User: The site on this Bacillus HTH arsR-type domain-containing protein mixes lysines and acidic residues with nonpolar side chains. How can an antibody Fv accommodate both charge and grease?

Target: MTNVFHMEPNEFERISEILRVLAHPVRLRIVHQLIKKKFLNVSELQQFLSMPQSTVSQHLSKLKTHKVVAYERKGLEVFYRVDNEKVKQTLKILTC

Starting Fv: VH: EVQLVESGGGLVQPGGSLRLSCAASGLISDNYWMSWVRQAPGKGLEWVSVFYDENDKKNADSVKGRFTISRDNSKNTLYLQMNSLRAEDTAVYYCARLEPFTDKEVWGQGTTVTVSS VL: DIQMTQSPSSLSASVGDRVTITCRASQSISKYLNWYQQKPGKAPKLLIYAASSLQSGVPSRFSGSGSGTDFTLTISSLQPEDFAIYYCQELAGGSSLGTFGPGTKVDIK

Predicted complex (target, then binder):
Amino acid sequence: MTNVFHMEPNEFERISEILRVLAHPVRLRIVHQLIKKKFLNVSELQQFLSMPQSTVSQHLSKLKTHKVVAYERKGLEVFYRVDNEKVKQTLKILTC
Amino acid sequence: EVQLVESGGGLVQPGGSLRLSCAASGLISDNYWMSWVRQAPGKGLEWVSVFYDENDKKNADSVKGRFTISRDNSKNTLYLQMNSLRAEDTAVYYCARLEPFTDKEVWGQGTTVTVSS
Amino acid sequence: DIQMTQSPSSLSASVGDRVTITCRASQSISKYLNWYQQKPGKAPKLLIYAASSLQSGVPSRFSGSGSGTDFTLTISSLQPEDFAIYYCQELAGGSSLGTFGPGTKVDIK
Repeated sequence: MTNVFHMEPNEFERISEILRVLAHPVRLRIVHQLIKKKFLNVSELQQFLSMPQSTVSQHLSKLKTHKVVAYERKGLEVFYRVDNEKVKQTLKILTC
Repeated sequence: EVQLVESGGGLVQPGGSLRLSCAASGLISDNYWMSWVRQAPGKGLEWVSVFYDENDKKNADSVKGRFTISRDNSKNTLYLQMNSLRAEDTAVYYCARLEPFTDKEVWGQGTTVTVSS
Repeated sequence: DIQMTQSPSSLSASVGDRVTITCRASQSISKYLNWYQQKPGKAPKLLIYAASSLQSGVPSRFSGSGSGTDFTLTISSLQPEDFAIYYCQELAGGSSLGTFGPGTKVDIK
């Protein structure tokens, strides 16, 4: 039996929102790198992406708003990571 | 299922060297973290070294400068080169593979290193 | 560095007992804590990751809870195969795999 038989309509809307925010090459690269490195701050992601900090921060804000990434303050720095197991599995399927 | 088999353990004198091998029956690419974890007799677990990729490797402070982790992808094999061995390095050494995308872990059964006069 | 402690260091229990083991970190590690089971002569086995997520194939009698500095592993009804040493591990350290706790031995009463 597939999980589709047990899903409520609002679950499809939430899944759609996650897929929409992942449907961007920069955000896919951010999420993939965060999974591979466990967690990174904005400076590390900026270096990986070779993009301005403001651009990286805008993408991180979108990912955070849709709960694709989580963050935690450690001292003076904020670190991001991916805690969403379905997102991690999706990225595995698409990139492995 | 992926299996990890450690080898290369044995008896060695202080100051000596030993190279441990961890043969994997499956892929150990950059999509996986490979690590060495040790357990001294009657003691708990201590991570030793981790291989993320060729440019990102870490050692515990207790072995920094003495141990070197490396990977040969063509042989699906992880290595731990141990130099300047000390009595406190005596332990069972486990190889482990972590898949970051799923949090799945695979462990070998370990190989024993004894550092003694 | 993050220091990990576990309590108790050992306990004796009977089959069917509810067993509770605690792990404490010297600073907040959020939910980034694993629990492992290790039987004599065997490699450790991951039971729980992210404080409360049950690893595939692990019986539902195992559960984890906690966030921040205090974490608990619970075995709701102890089985004969559950007599082992249990380790916690923090995974909040930046560039390392993290520190293991000293272990809790669960023995047959």

Advisor: It can pair charges, offer hydrogen bonds and cover nonpolar surface, including the lysines' hydrocarbon stems. None of these binders has been made or tested; all structures and outcomes are predictions. Numbering runs sequentially along each chain. Binder residues carry VH or VL, and unprefixed residues are the target's.

User: Rate VH F101L as a change to binding.

Advisor: Very harmful, the prediction says. In CDR-H3, VH F101 nestles among H32, I35, K36, L91 and K92. With leucine, no reliable binding position emerges. The smaller, branched side chain probably cannot cover this patch as the flat ring does.

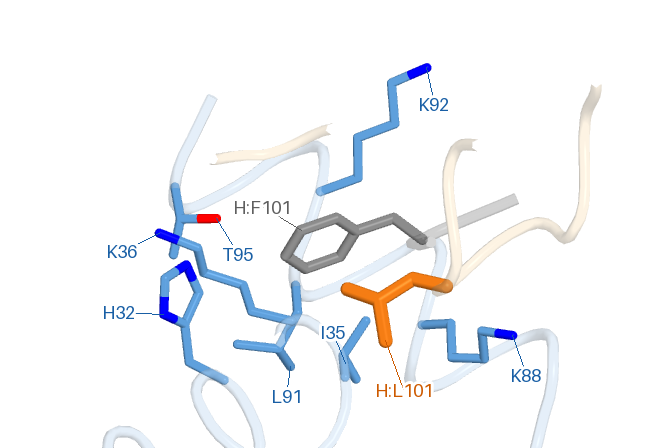
VH F101L overlaid on the earlier pose near H32, I35, K36, K88, L91, K92 and T95, with the old side chain gray, the new orange and target residues blue. Throughout, dashed lines are the polar contacts of just the one model drawn; the discussion ignores those that don't recur across predictions.

User: Explain what VH D30E + VH D56E does to binding.

Advisor: It severely impairs predicted binding. VH D30 grazes K36, and VH D56 forms a salt bridge with K37. Both edits keep the charge and add a methylene, yet the variant cannot be placed with confidence, so charge alone seems insufficient.

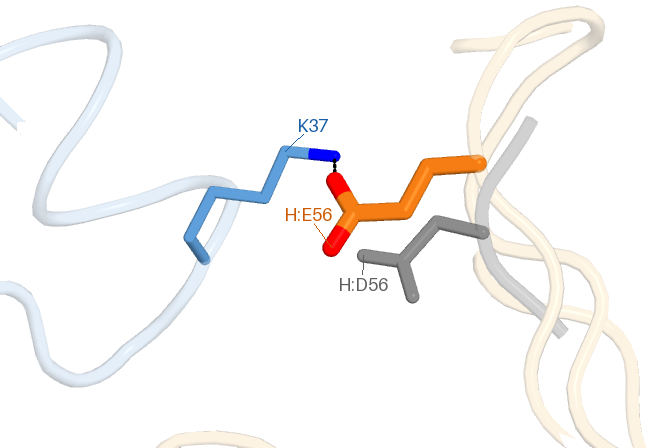
VH D56E beside K37.

User: True or false: with VH D56E + VL S28A, the Fv binds less well than the running best.

Advisor: True, it is predicted to bind far less well. The acid paired with K37 lengthens, a serine at the fringe of E72 loses its hydroxyl, and the pose becomes uncertain. VH D56E is the suspect shared with the previous variant, but it is never tried alone.

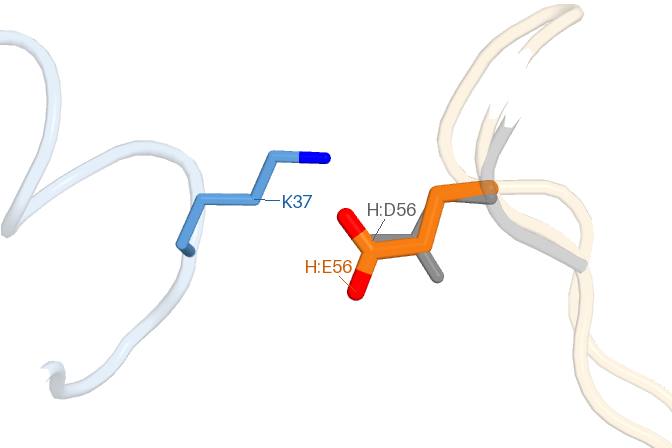
VH D56E overlaid on the earlier pose beside K37.

User: If the Fv carried VH F101Q + VH T102P, would binding get stronger?

Advisor: No, it is expected to weaken greatly. A polar amide replaces the ring against I35 and L91, while proline replaces a threonine resting on K92. No dependable pose results; lost nonpolar packing or a constrained loop could be responsible.

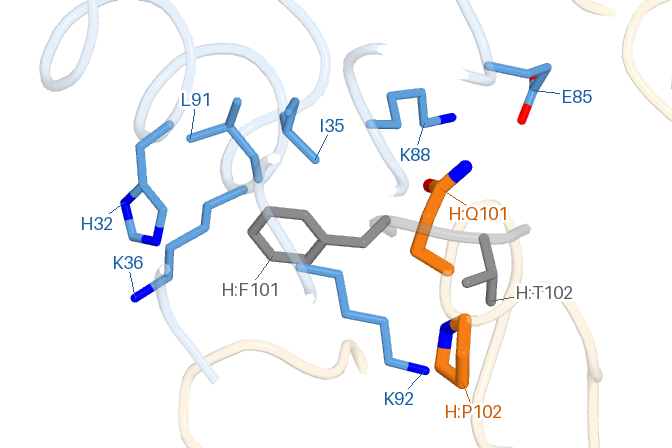
VH F101Q + VH T102P overlaid on the earlier pose near H32, I35, K36, E85, K88, L91 and K92.

User: How would you rate VH P100I + VL Y49K?

Advisor: Neutral for predicted binding, most likely. Originally VH P100 lies against K36 and framework VL Y49 skims E85. The variant sits differently: VH I100 meets Y71 and V78, its backbone hydrogen-bonding to Y80, and VL K49 touches E77. The move brings no advantage, so the starting Fv remains the running best.

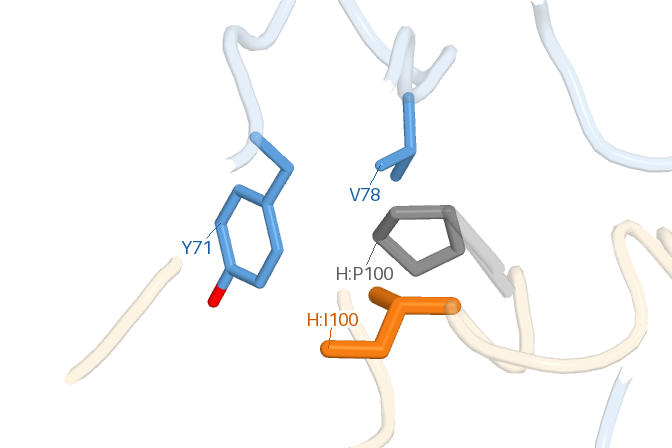
VH P100I near Y71 and V78, with the old binder overlaid on the new pose.

User: What does VH N31D + VL S30V do to binding?

Advisor: It sharply reduces modelled binding. VH N31 only brushes K36 and C96, but VL S30 hydrogen-bonds to E72, which valine's side chain cannot do. That loss may matter, though paired edits and an unresolved pose leave the cause open.

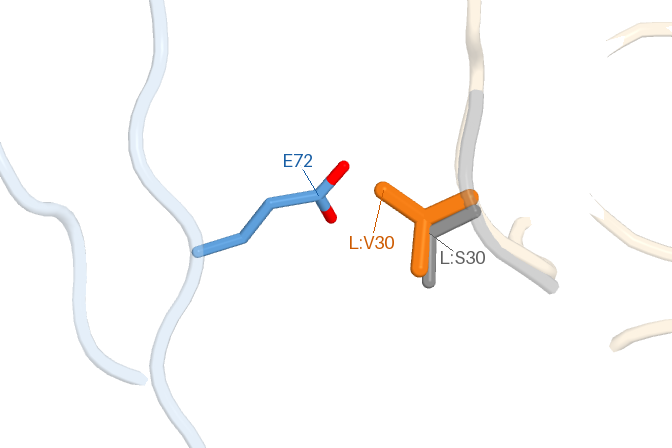
VL S30V overlaid on the earlier pose beside E72.

User: True or false: with VL A92M, binding falls below the running best.

Advisor: False; predicted binding improves, and the edit is kept. In CDR-L3, alanine scarcely reaches F39 and K74, whereas methionine lies against E72. VL Y32 also gains packing on D83. The longer, flexible side chain plausibly fills space that alanine leaves open.

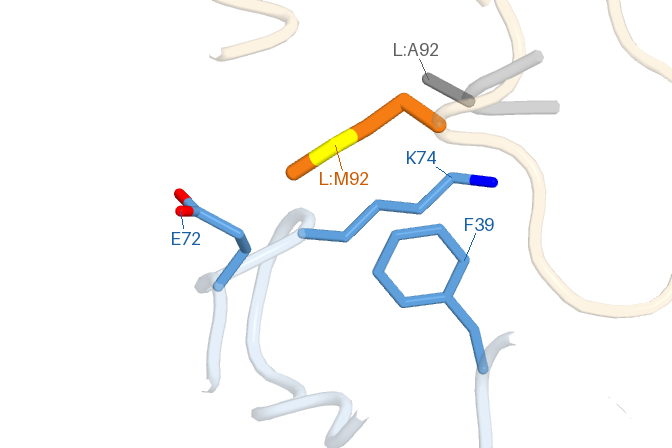
VL A92M with F39, E72 and K74.

User: Would VH D103W + VL M92L strengthen binding?

Advisor: No, computed binding drops steeply. In the running best, VH D103 forms salt bridges with K38 and K88, despite nearby E85. Tryptophan gives up that charge and adds bulk, while leucine replaces the methionine against E72. Either edit could explain why no convincing pose remains.

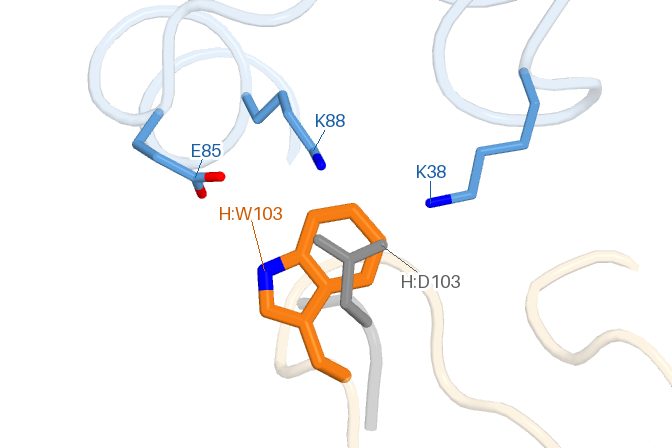
VH D103W overlaid on the earlier pose near K38, E85 and K88.

User: Rate VL G93Q + VL S95Y for its effect on binding.

Advisor: Strongly harmful, by prediction. VL G93 hardly meets K74, VL S95 has no lasting contact, and the variant's placement is uncertain. The contacts do not explain so large a loss.

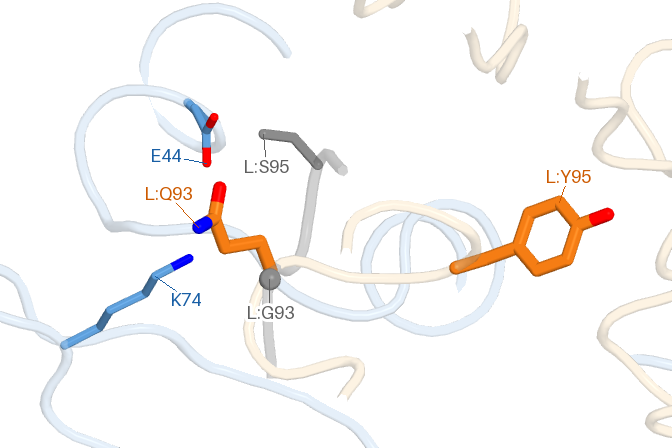
VL G93Q + VL S95Y overlaid on the earlier pose near E44 and K74.

User: Explain how VL L91F + VL G94S affects binding.

Advisor: It enhances predicted binding, and both edits carry forward. VL F91 lightly touches F39 and R81, where leucine has no steady partner. VL S94 rests on F79, where glycine only skims K37 and F39. CDR-L3 may fit more snugly, but the credit cannot be divided.

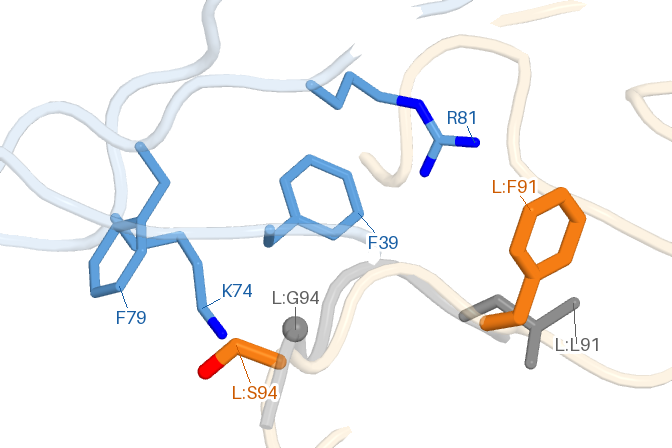
VL L91F + VL G94S with F39, K74, F79 and R81.

User: True or false: with VH D56L + VH L98Y, the Fv no longer binds as well as the running best.

Advisor: False; it is modelled to bind better and becomes the running best. VH L56 trades the K37 salt bridge for packing on K37 and F48. VH Y98 packs against and hydrogen-bonds to K38, which leucine does not steadily reach. Both plausibly exploit lysine's nonpolar stem. Elsewhere, VL Y32 gains a hydrogen bond to R81 and VL S94 a backbone one to K37, while some packing goes, including VH P100 on I35.

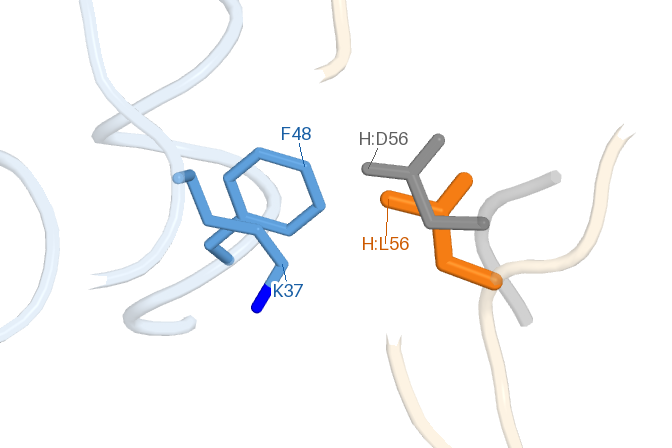
VH D56L with K37 and F48.

User: If the Fv carried VH L56W + VH P100S, would it bind more tightly?

Advisor: No, predicted binding weakens. VH W56 reaches L40 and E44 as well as K37 and F48, and VH S100 stays against K36, adding a hydrogen bond to its backbone. However, VH D53 loses its K37 salt bridge and VH W33 its packing on K38. The new contacts may displace more useful ones.

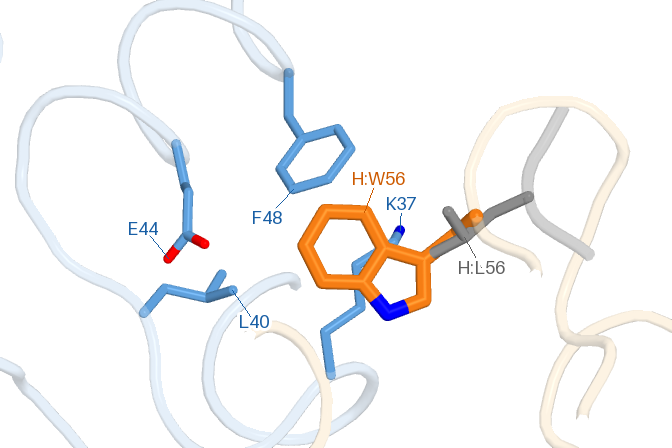
VH L56W with K37, L40, E44 and F48.

User: How does VH N31Y + VL S28H rate?

Advisor: Harmful to modelled binding, most likely. VH Y31 retains asparagine's contact with C96 and hydrogen-bonds to the T95 backbone, while VL H28 turns a glancing contact with E72 into a hydrogen bond. Yet VH F101 loses touch with C96, so gains at the rim may come at the center's expense.

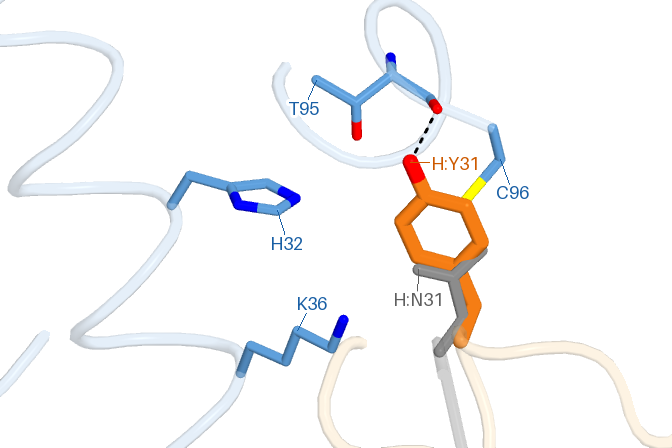
VH N31Y with H32, K36, T95 and C96.

User: Explain what VH E99S does to binding.

Advisor: It greatly impairs predicted binding. VH E99 forms a salt bridge with K92, whereas short, neutral serine finds no stable partner. This lone edit suggests the charge pair matters, perhaps also by holding K92 where VH F101 and VH T102 lean on it.

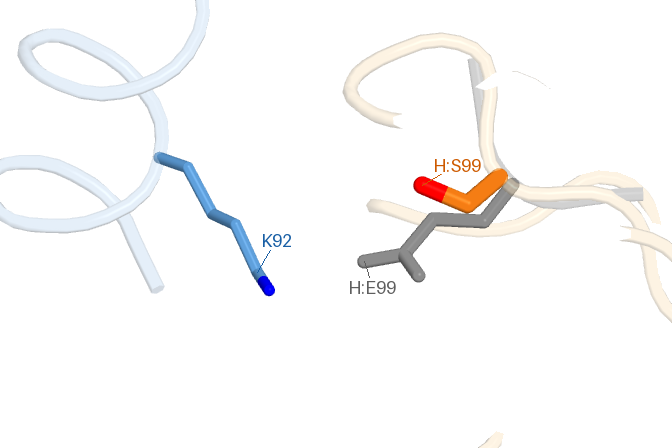
VH E99S beside K92.

User: True or false: VH F101W binds less well than the running best.

Advisor: True, computed binding is weaker. Tryptophan keeps phenylalanine's contacts with I35, K36, L91, K92 and C96 but loses H32. Since leucine also fares poorly, this patch appears to select for shape as well as nonpolar character.

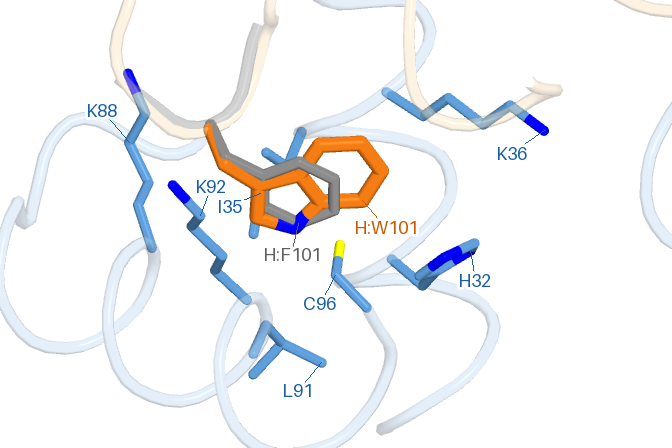
VH F101W with H32, I35, K36, K88, L91, K92 and C96.

User: Would binding get stronger with VL S94G?

Advisor: No, it is expected to stay about the same, and the running best keeps serine. By now VL S94 lies against K37 and hydrogen-bonds to its backbone; glycine merely brushes K37 and F39. A new backbone hydrogen bond from VH P100 to K88 may help offset this and other losses. Serine seems dispensable in this setting.

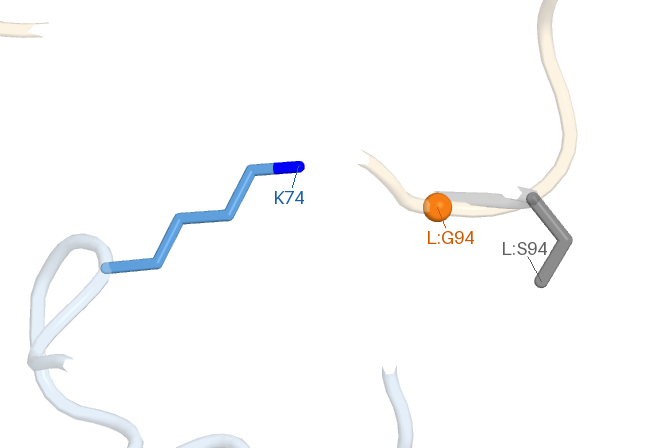
VL S94G near K74, with the old binder overlaid on the new pose.

User: Rate VH Y52Q as a change to binding.

Advisor: Beneficial, the prediction says, and it is kept. In CDR-H2, tyrosine makes no consistent contact, but glutamine lies along K37 and hydrogen-bonds to both K37 and the K36 backbone. Its flexible amide can donate and accept hydrogen bonds, which probably suits this helix end. VH N55 also gains contact with F48, and VH P100 with I35 and K88.

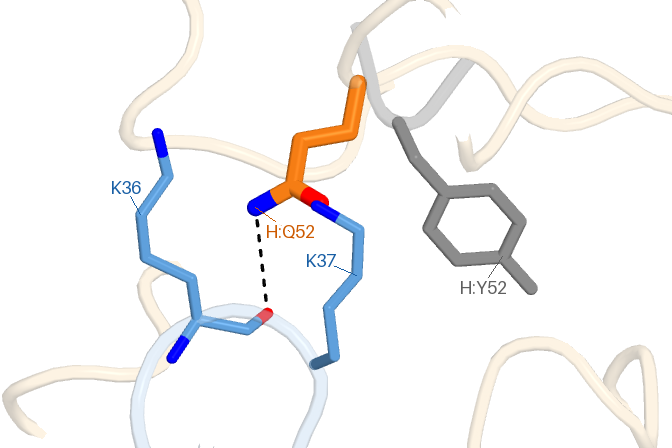
VH Y52Q with K36 and K37.

User: What does VH N31K do to binding?

Advisor: It impairs modelled binding. Asparagine sits against C96, which lysine only grazes. VH D30 swaps its backbone hydrogen bond to K36 for a salt bridge, VH L56 leaves K37, and VH F101 loses a backbone hydrogen bond to Q89. A long cation near this lysine-rich surface may unsettle neighboring loops.

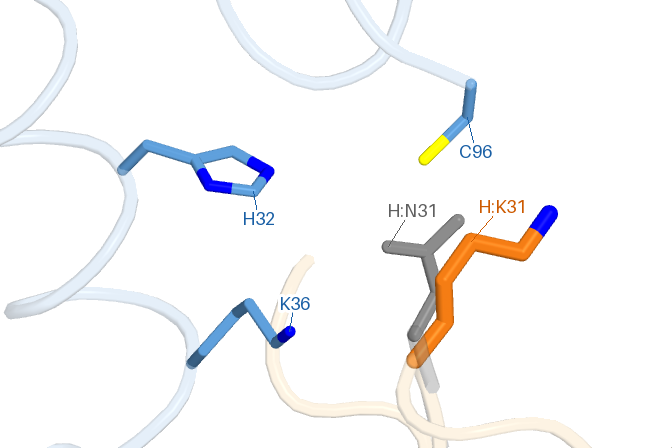
VH N31K with H32, K36 and C96.

User: Which design is best overall, and what does this target want?

Advisor: The best combines VH Y52Q + VH D56L + VH L98Y + VL L91F + VL A92M + VL G94S. It is predicted to bind far better than the starting Fv, with a confidently modelled interface.

Final Fv: VH: EVQLVESGGGLVQPGGSLRLSCAASGLISDNYWMSWVRQAPGKGLEWVSVFQDENLKKNADSVKGRFTISRDNSKNTLYLQMNSLRAEDTAVYYCARYEPFTDKEVWGQGTTVTVSS VL: DIQMTQSPSSLSASVGDRVTITCRASQSISKYLNWYQQKPGKAPKLLIYAASSLQSGVPSRFSGSGSGTDFTLTISSLQPEDFAIYYCQEFMGSSSLGTFGPGTKVDIK

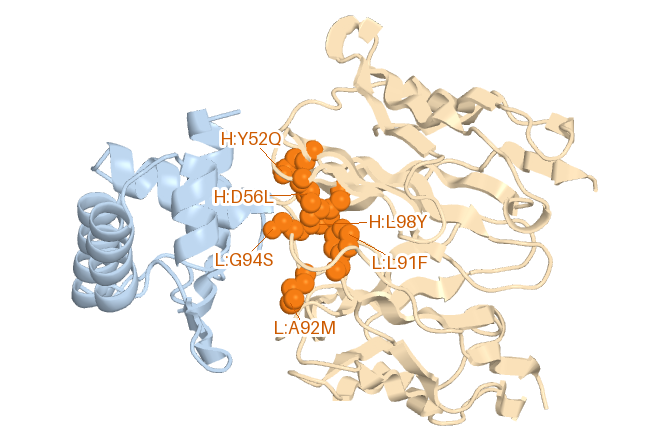
The whole final complex, with the target pale blue, the binder pale orange and side chains that differ from the start as orange spheres.

The predictions favor phenylalanine at VH 101, against the patch around H32, I35 and L91, and an acid at VH 99 to pair with K92. Single edits also support glutamine at VH 52, hydrogen-bonding at K36 and K37, and methionine at VL 92, which ends up against F39.

Paired edits give less direct support to leucine at VH 56 against K37, aromatics at VH 98 and VL 91 against K38, aspartate at VH 103 between K38 and K88, and serine at VL 30 for E72. The target's lysines appear to welcome packing as well as opposite charge.

The predictions argue against resizing the VH 101 side chain, removing the VH 99 acid or putting lysine at VH 31 and, more tentatively, against glutamate or tryptophan at VH 56. They favor added contacts that leave the central aromatic packing and the K92 salt bridge intact.